# Side-chain replacements in an antibody Fv against a Fusobacterium GIY-YIG protein

The binder covered a largely helical surface of a GIY-YIG domain-containing protein from Fusobacterium, where aromatic and aliphatic side chains lay among lysines and glutamates, beside a strand and a short loop.

Target sequence: MKYYVYFLRCEDDSIYIGISRNVEKRFQEHLEKKGAKYTKSHPVTKILFSMACESKSEALKLEYFFKSWTKKQKEKFLQKASEEWGRSLYQRKKWEAKEERKKYKKRIDRFSIL

Starting Fv: VH: QVQLQQWGAGLLKPSETLSLTCGVYGESIRNQVYSWVRQPPGKRLEWIGEIFNDIYTDYHPSLKSRVTISLDMSKNQFSLNLTSVTAADTAVYFCARILLSGERSFGPWGQGTLVTVSS VL: DIQMTQSPSFVSASVGDRVTITCRASQGIEKYLAWYQQKPGKAPKLVIYAASSLQSGVPSRFSGSGSGTEFTLTISSLQPEDFATYYCQHQYDDYSFGQGTKLEIK

In silico complex, binder last:
């Protein structure tokens, strides 16, 4: 089961970093102030970035690594990585749509033989 | 243990492009930060830049216009290209990993490659 | 750019001596400071990270201290294998190294 490391923007312009198996659900928990101690007093506004990890152990190591960065380093990373993450997500969605069309075409071709 | 081994041409003429490759053994280069660092003869170490997952590169400002660091996930390798070299680029070049345990310190390092730019 | 200045540039010392090397940053870098040991013809080896944390496998005679702009590396009782060049390095926003301190046998 995949874990994700994720970055959130808070209303005070700070950055919160965490891990989750479901970033969108965890973000909703943060919005409802049911998340971490920090985000209860620093309301979250949006997801800045997330990435899949192969294990919980890897996600924890990356979380710790990113938390050790200065705010300036985190902002520089997010500026560049958010652009690439956005492109990567677009390519995945494009690929998924192509695979769904292939499935549909396969079904049509099977019935056409009849 | 993780080991880094590096290779590439060590003798260049001015205006040529320096090209070095670092192979990573004992771990995947995925979700790890890798760097290039150089040391001119008798001088201090100089960080060149770093790369993470093809989604993040950062370079020393003095080199940014001439340097490219790239990954090849399928070969578990990363590379350095430095264009328009001059004698000032003569140095021992090291590849290195940045530790993920929350510290941005370097280790392990590659064995180093002396690159000499002739006049 | 954050400039890193080490002092002294050279230390001549004997086995068993206590040695202290200083690193000064041109602006505050909190605890984002590492110390490396480098022997001739070899890659640097990490000794101290986060200003005061001892790297795994490094002997306890090595210690680091400081924060902000002033940092020290101390070797409490020199051993023959400790003669090398030592570099400090910040990782606050980029990576700048000090000019090095060469520790030689007296």
């Amino acid at each position: 089961m995949k874990y994700y490391v994720y970055f959130l923007r808070c209303e005070d312009d700070s950055i919160y970093i965490g891990i989750s198996r479901n970033v969108e659900k965890r973000f909703q928990e943060h919005l409802e102030k049911k998340g971490a101690k920090y985000t209860k007093s620093h309301p979250v506004t949006k997801i800045l970035f997330s990435m899949a990890c192969e294990s919980k152990s890897e996600a924890l190591k990356l979380e710790y690594f990113f938390k050790s960065w200065t705010k300036k380093q985190k902002e520089k990373f997010l500026q560049k990585a958010s652009e690439e993450w956005g492109r990567s997500l677009y390519q995945r969605k494009k690929w998924e749509a192509k695979e769904e069309r292939k499935k549909y075409k396969k079904r049509i071709d099977r019935f056409s033989i009849l | 243990q993780v080991q880094l081994q590096q290779w590439g041409a060590g003798l260049l003429k001015p205006s040529e492009t320096l090209s070095l490759t670092c192979g990573v053994y004992g771990e995947s280069i995925r979700n790890q930060v890798y760097s290039w660092v150089r040391q001119p003869p008798g001088k201090r170490l100089e960080w060149i830049g770093e790369i993470f997952n093809d989604i993040y590169t950062d370079y020393h400002p003095s080199l940014k216009s001439r340097v490219t660091i790239s990954l090849d996930m399928s070969k578990n390798q990363f590379s350095l290209n430095l264009t328009s070299v001059t004698a000032a680029d003569t140095a021992v070049y090291f590849c290195a990993r940045i530790l993920l345990s929350g510290e941005r310190s370097f280790g392990p390092w590659g064995q180093g490659t002396l690159v000499t730019v002739s006049s | 750019d954050i400039q890193m200045t080490q002092s002294p540039s050279f230390v001549s010392a004997s086995v068993g001596d206590r040695v202290t090397i200083t690193c000064r940053a041109s602006q505050g870098i909190e605890k984002y400071l590492a110390w490396y040991q480098q022997k001739p013809g070899k890659a640097p080896k990490l000794v101290i990270y986060a200003a005061s944390s001892l790297q795994s496998g490094v002997p306890s005679r090595f210690s680091g201290s400081g924060s902000g702009t002033e940092f020290t590396l101390t070797i409490s009782s020199l051993q023959p294998e400790d003669f090398a060049t030592y570099y400090c390095q910040h990782q606050y926003d980029d990576y700048s190294f000090g000019q090095g301190t060469k520790l030689e046998i007296k």

Binding was never measured, and all structures and outcomes described here were computed predictions. The prefixes H: and L: mark the binder's heavy and light chains, and target residues carry none. Numbering is sequential along each chain and follows no antibody scheme. Each mutant was made from and compared with the current lead, initially the starting Fv.

## H:I55R

H:I55, in CDR-H2, rested against F49 and E84 of the target. Introducing arginine sharply lowered predicted affinity, and the complex could not be modelled reliably. A long, charged side chain probably suited the F49 ring poorly, despite the nearby glutamate.

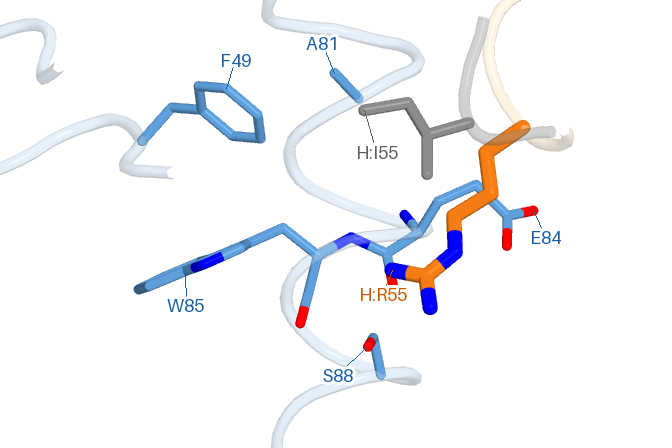
H:I55R overlaid on the earlier pose, with the old side chain gray, the new one orange and target residues, including F49 and E84, blue. The close-ups each come from a single predicted structure, whose polar contacts are dashed; some don't hold up in repeat predictions, and the text doesn't count them.

## H:N53F and H:R104I

H:N53, in CDR-H2, only grazed M51, while H:R104, in CDR-H3, lay against W69 and Q73. With both replaced, predicted affinity worsened greatly. No dependable binding mode emerged. Isoleucine may have lacked the reach of arginine, but the two effects could not be separated.

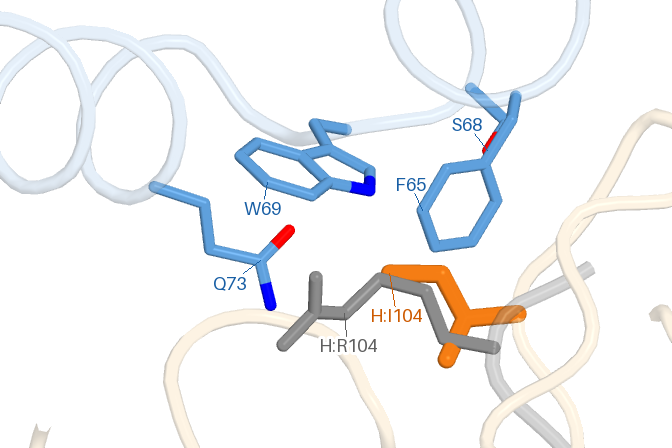
H:R104I overlaid on the earlier pose, near target F65, W69 and Q73.

## H:D58F and H:R104N

H:D58, in CDR-H2, formed salt bridges with K76 and K80, and H:R104 contacted W69 and Q73. Together, the replacements yielded a binder predicted to be far looser. Its placement was uncertain, although removing the lysines' acidic partner plausibly contributed.

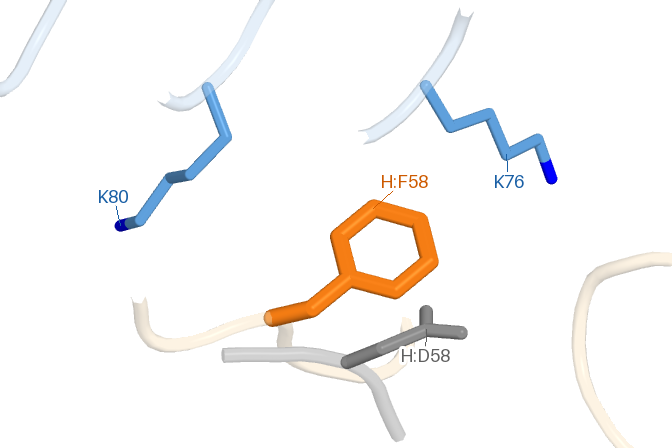
H:D58F beside target K76 and K80.

## H:I55V

This replacement shortened the side chain touching F49 and E84 by one carbon. Its predicted effect on binding was unfavorable. Valine kept no consistent target contact. Taken with the arginine mutant, this suggested that the site needed both nonpolar character and sufficient reach.

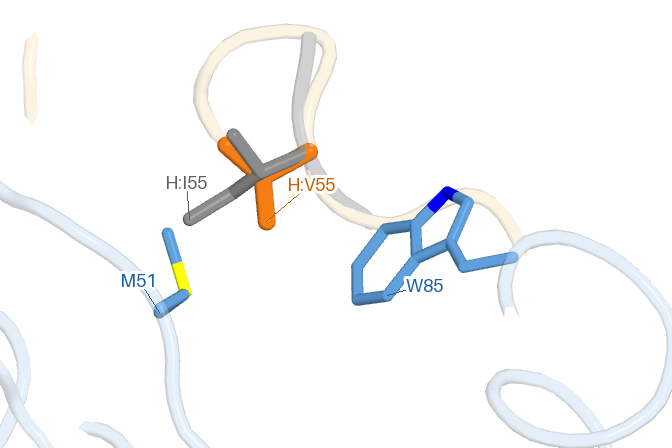
H:I55V near target M51 and W85, with the old binder overlaid on the new pose.

## L:Q91S

L:Q91, in CDR-L3, hydrogen-bonded to Q73 through its backbone. The serine mutant was predicted to bind less tightly than the current lead. That bond survived, but the Fv shifted: among other changes, H:F52 left F66 and H:Y56 exchanged K80 for F65. The glutamine side chain may therefore have helped orient the binder indirectly.

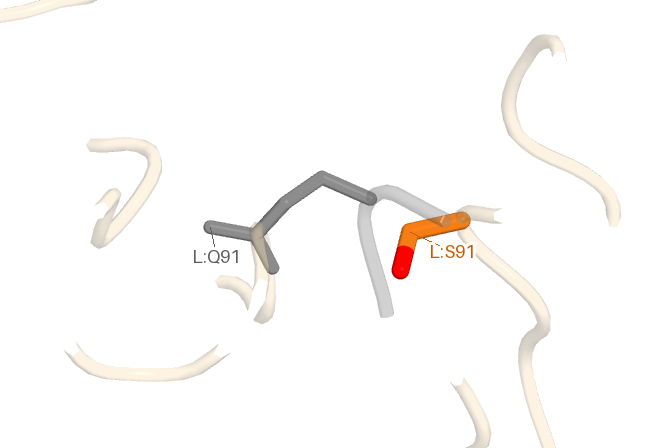
L:Q91S, with no target residue close enough to be drawn.

## H:R104W

Tryptophan replaced the arginine lying against W69 and Q73. Introducing it greatly reduced predicted affinity and left the complex poorly defined. The rigid ring probably could not stand in for a flexible, charged chain, consistent with the paired mutants carrying isoleucine or asparagine here.

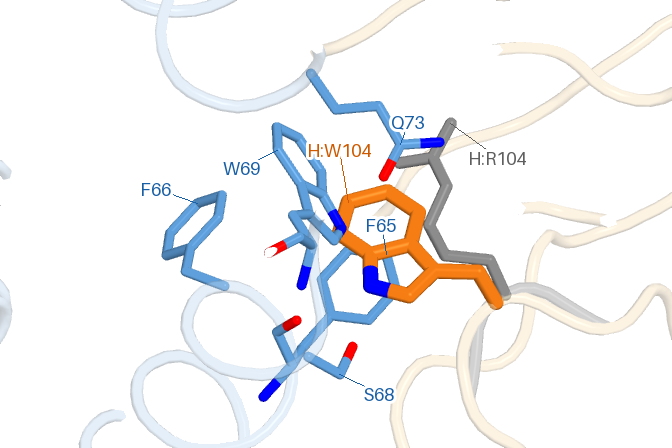
H:R104W overlaid on the earlier pose, near target F65, W69 and Q73.

## H:G102D

H:G102, in CDR-H3, had no persistent contact with the target. With aspartate there, computed affinity worsened greatly. No reliable pose was obtained, and the contacts did not explain the loss. The loop may have depended on glycine's small size or backbone freedom.

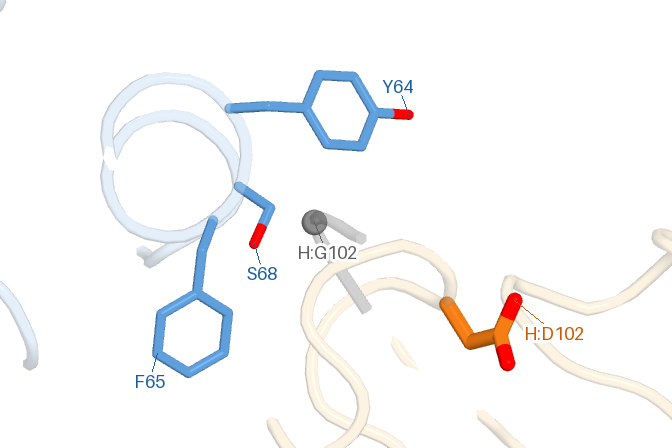
H:G102D overlaid on the earlier pose, near target Y64, F65 and S68.

## H:Y56F

H:Y56, in CDR-H2, leaned on F77 and K80. Removing its hydroxyl yielded a looser binder in the prediction. The Fv shifted, bringing the ring against F65, W69 and F77, while H:D58 lost its salt bridge to K76. The hydroxyl may have favored the ring's original position at the polar rim of the aromatic patch.

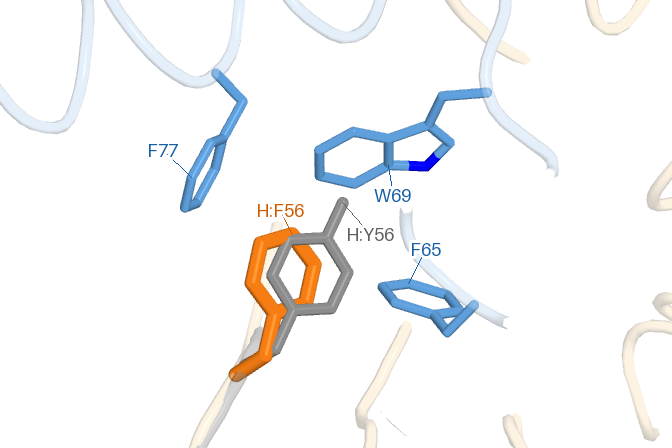
H:Y56F near target F65, W69 and F77, with the old binder overlaid on the new pose.

## H:L99G and L:D93Y

H:L99, in CDR-H3, brushed F65, and L:D93, in CDR-L3, formed a salt bridge with K72. The pair of replacements was predicted to be unfavorable for binding. The mutant could not be placed with confidence. A lost charge pair, a more mobile CDR-H3 or both could have been responsible.

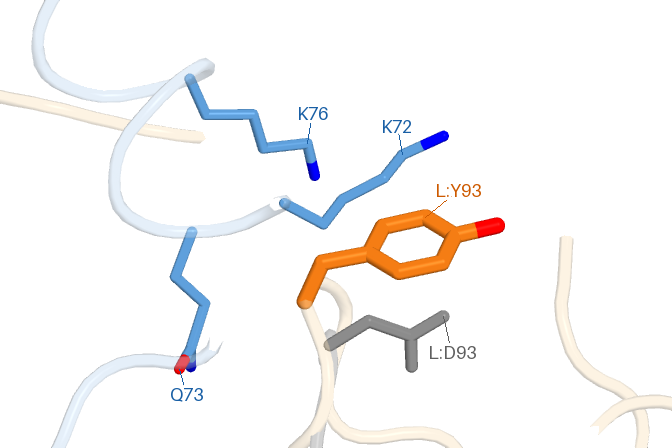
L:D93Y beside target K72, Q73 and K76.

## H:L100M

H:L100, in CDR-H3, sat against F65. The methionine mutant was predicted to bind more tightly than the current lead and took its place. H:M100 retained F65 and also reached K61 and L62, probably because its longer, unbranched side chain could extend along the helix.

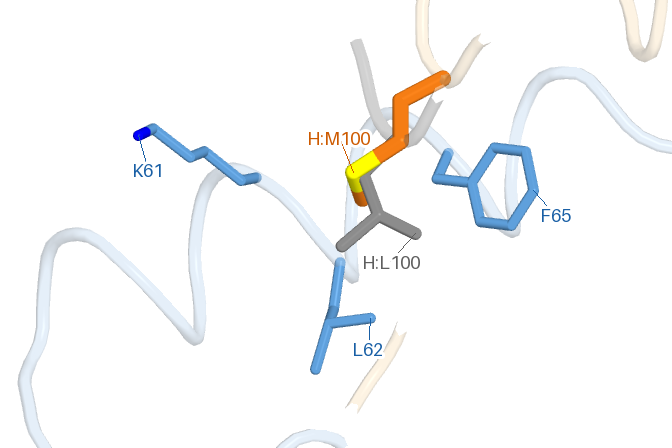
H:L100M beside target K61, L62 and F65.

## H:I55R in the H:L100M background

In the current lead, H:I55 touched F49, F77 and E84. Introducing arginine again lowered predicted affinity sharply, with no credible pose. The added CDR-H3 contacts apparently could not offset a charge placed among aromatic rings.

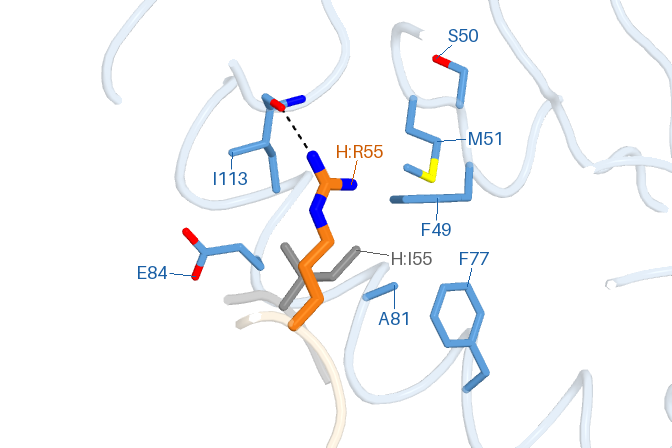
H:I55R near target F49, M51, F77 and E84.

## H:D58N

H:D58 now lay against K76 and formed a salt bridge with it. With the neutral amide, predicted affinity worsened. Asparagine still touched K76, but the salt bridge disappeared, and elsewhere H:M100 lost K61. Since the two side chains are similar in size, the negative charge was probably what mattered.

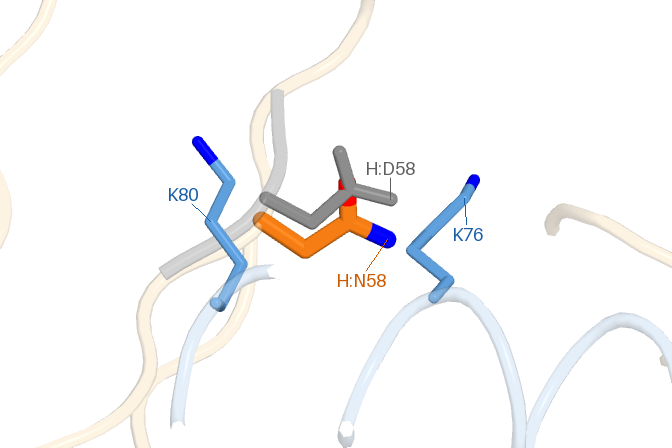
H:D58N beside target K76 and K80.

## H:V33F and H:S101T

H:V33, in CDR-H1, contacted F65, while H:S101, in CDR-H3, skimmed Y64. Applied together, the replacements yielded a binder predicted to be far tighter, which became the current lead and retained H:L100M.

H:F33 nestled among F65, F66, W69 and F77, whereas H:T101 made no lasting contact. H:N31 gained contact with M51 and a hydrogen bond to the A52 backbone, although H:F52 lost L62 and F66. Fuller packing of the aromatic cluster was the likeliest explanation, but neither replacement was tested alone.

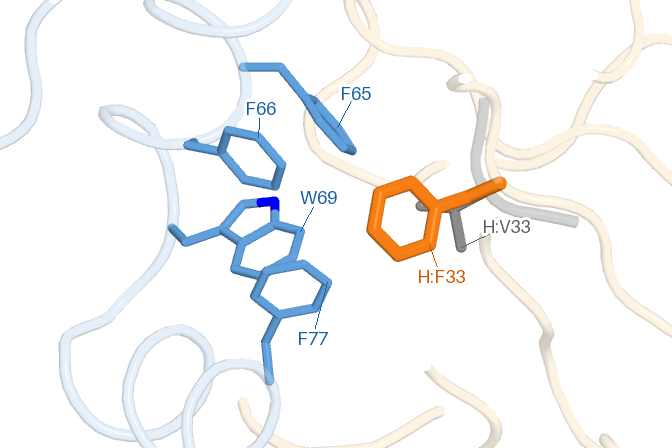
H:V33F with target F65, F66, W69 and F77.

## H:D58F and L:Y32A

H:D58 paired with K76, and L:Y32, in CDR-L1, covered T70 and hydrogen-bonded to the S68 backbone. The computed effect of replacing both was unfavorable. H:F58 touched K76 without balancing its charge, H:R104 came close to that lysine, and L:A32 no longer engaged the target. Charge repulsion and the lost tyrosine contacts may both have contributed.

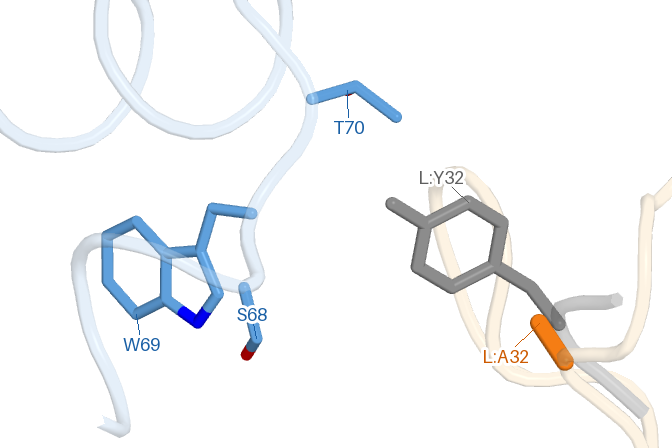
L:Y32A near target S68, W69 and T70.

## H:F52S and H:D58P

Within CDR-H2, H:F52 rested on M51 and F77, and H:D58 paired with K76. The double mutant was predicted to bind far less tightly than the current lead. Its pose was unresolved. Serine presumably gave up hydrophobic packing, while proline removed the charge and may have distorted the backbone.

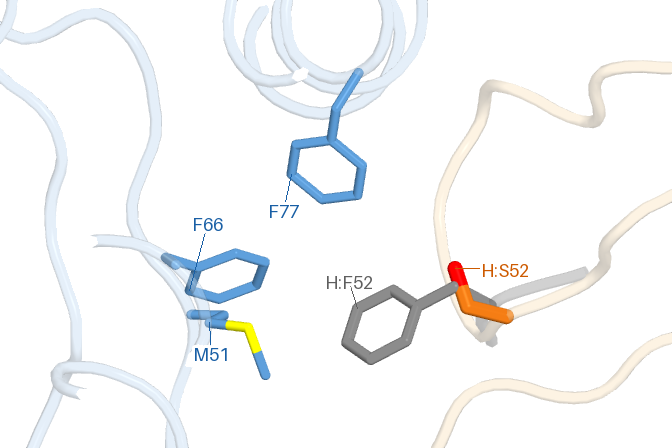
H:F52S overlaid on the earlier pose, near target M51, F66 and F77.

## H:Y56V and L:Y92F

H:Y56 contacted F77 and K80, while L:Y92, in CDR-L3, lay on T70 and made a backbone hydrogen bond to Q73. Introducing both replacements lowered predicted affinity. Valine kept the old partners and added A81, but L:F92 retained only T70, and H:N31 lost its bond to A52. The lost hydrogen bonds may have outweighed the added packing, though neither replacement could be singled out.

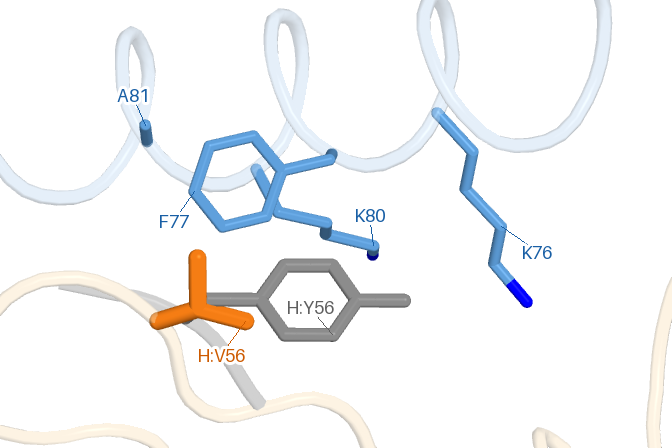
H:Y56V beside target F77, K80 and A81.

## H:M100F and L:Y92N

H:M100 spanned K61, L62 and F65, and L:Y92 engaged T70 and Q73. With both replaced, modelled affinity worsened. Phenylalanine kept the methionine's partners. L:N92 hydrogen-bonded to Q73 but left T70, and the neighboring light-chain bonds to S68, Q73 and K72 were lost. This pointed toward a disturbed light-chain interface, without excluding a cost from H:M100F.

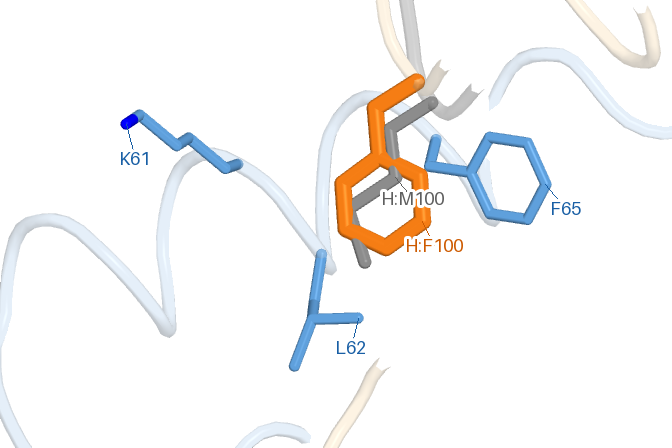
H:M100F beside target K61, L62 and F65.

## H:F33I and L:D93G

H:F33 occupied the aromatic cluster, while L:D93 formed a salt bridge with K72 and a backbone hydrogen bond to K76. The predicted effect of the two replacements was strongly unfavorable. The Fv shifted, isoleucine reached only F65, and glycine made just a backbone bond to Q73. Like valine, isoleucine seemed too small to span the cluster, although the lost salt bridge may also have mattered.

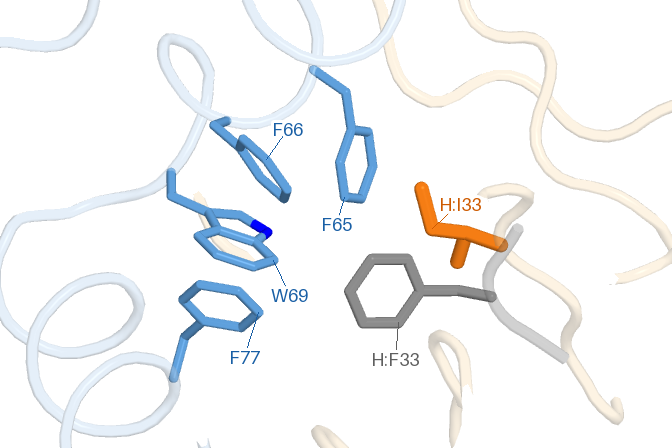
H:F33I with target F65, F66, W69 and F77.

## The design carrying H:V33F, H:L100M and H:S101T

The best design combined these three replacements. It was predicted to bind far better than the starting Fv, and its interface was modelled with confidence.

Final Fv: VH: QVQLQQWGAGLLKPSETLSLTCGVYGESIRNQFYSWVRQPPGKRLEWIGEIFNDIYTDYHPSLKSRVTISLDMSKNQFSLNLTSVTAADTAVYFCARILMTGERSFGPWGQGTLVTVSS VL: DIQMTQSPSFVSASVGDRVTITCRASQGIEKYLAWYQQKPGKAPKLVIYAASSLQSGVPSRFSGSGSGTEFTLTISSLQPEDFATYYCQHQYDDYSFGQGTKLEIK

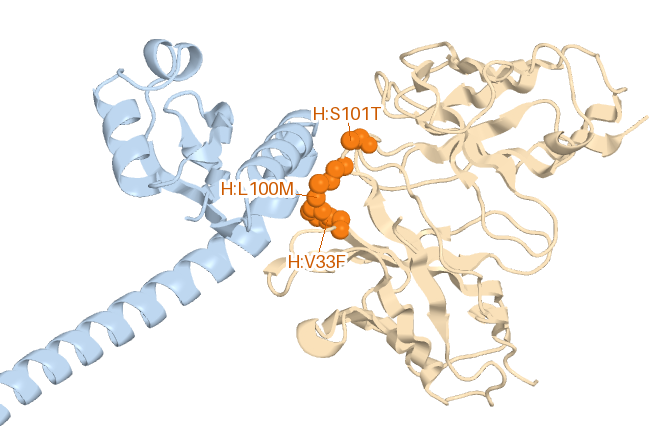
The final complex, with the target pale blue, the binder pale orange and side chains differing from the start as orange spheres.

The predictions favored a well-filled hydrophobic center. An aromatic ring at H:33 reached F65, F66, W69 and F77, although its gain was seen only alongside H:S101T. A long, flexible nonpolar side chain at H:100 covered K61, L62 and F65. H:F52, H:I55 and H:Y56 extended the packing over M51, F49 and F77, with isoleucine preferred to valine at H:55 and tyrosine to phenylalanine at H:56.

Around this center, the predictions favored an acid at H:58 facing K76 and arginine at H:104 against W69 and Q73, while H:N31 supplied hydrogen bonds to A52 and E58. Paired replacements also supported, less directly, an acid at L:93 facing K72 and tyrosines at L:32 and L:92 beside T70. The changes to avoid were arginine at H:55, tryptophan at H:104, aspartate at H:102, serine at L:91 and loss of the acids that met the target's lysines.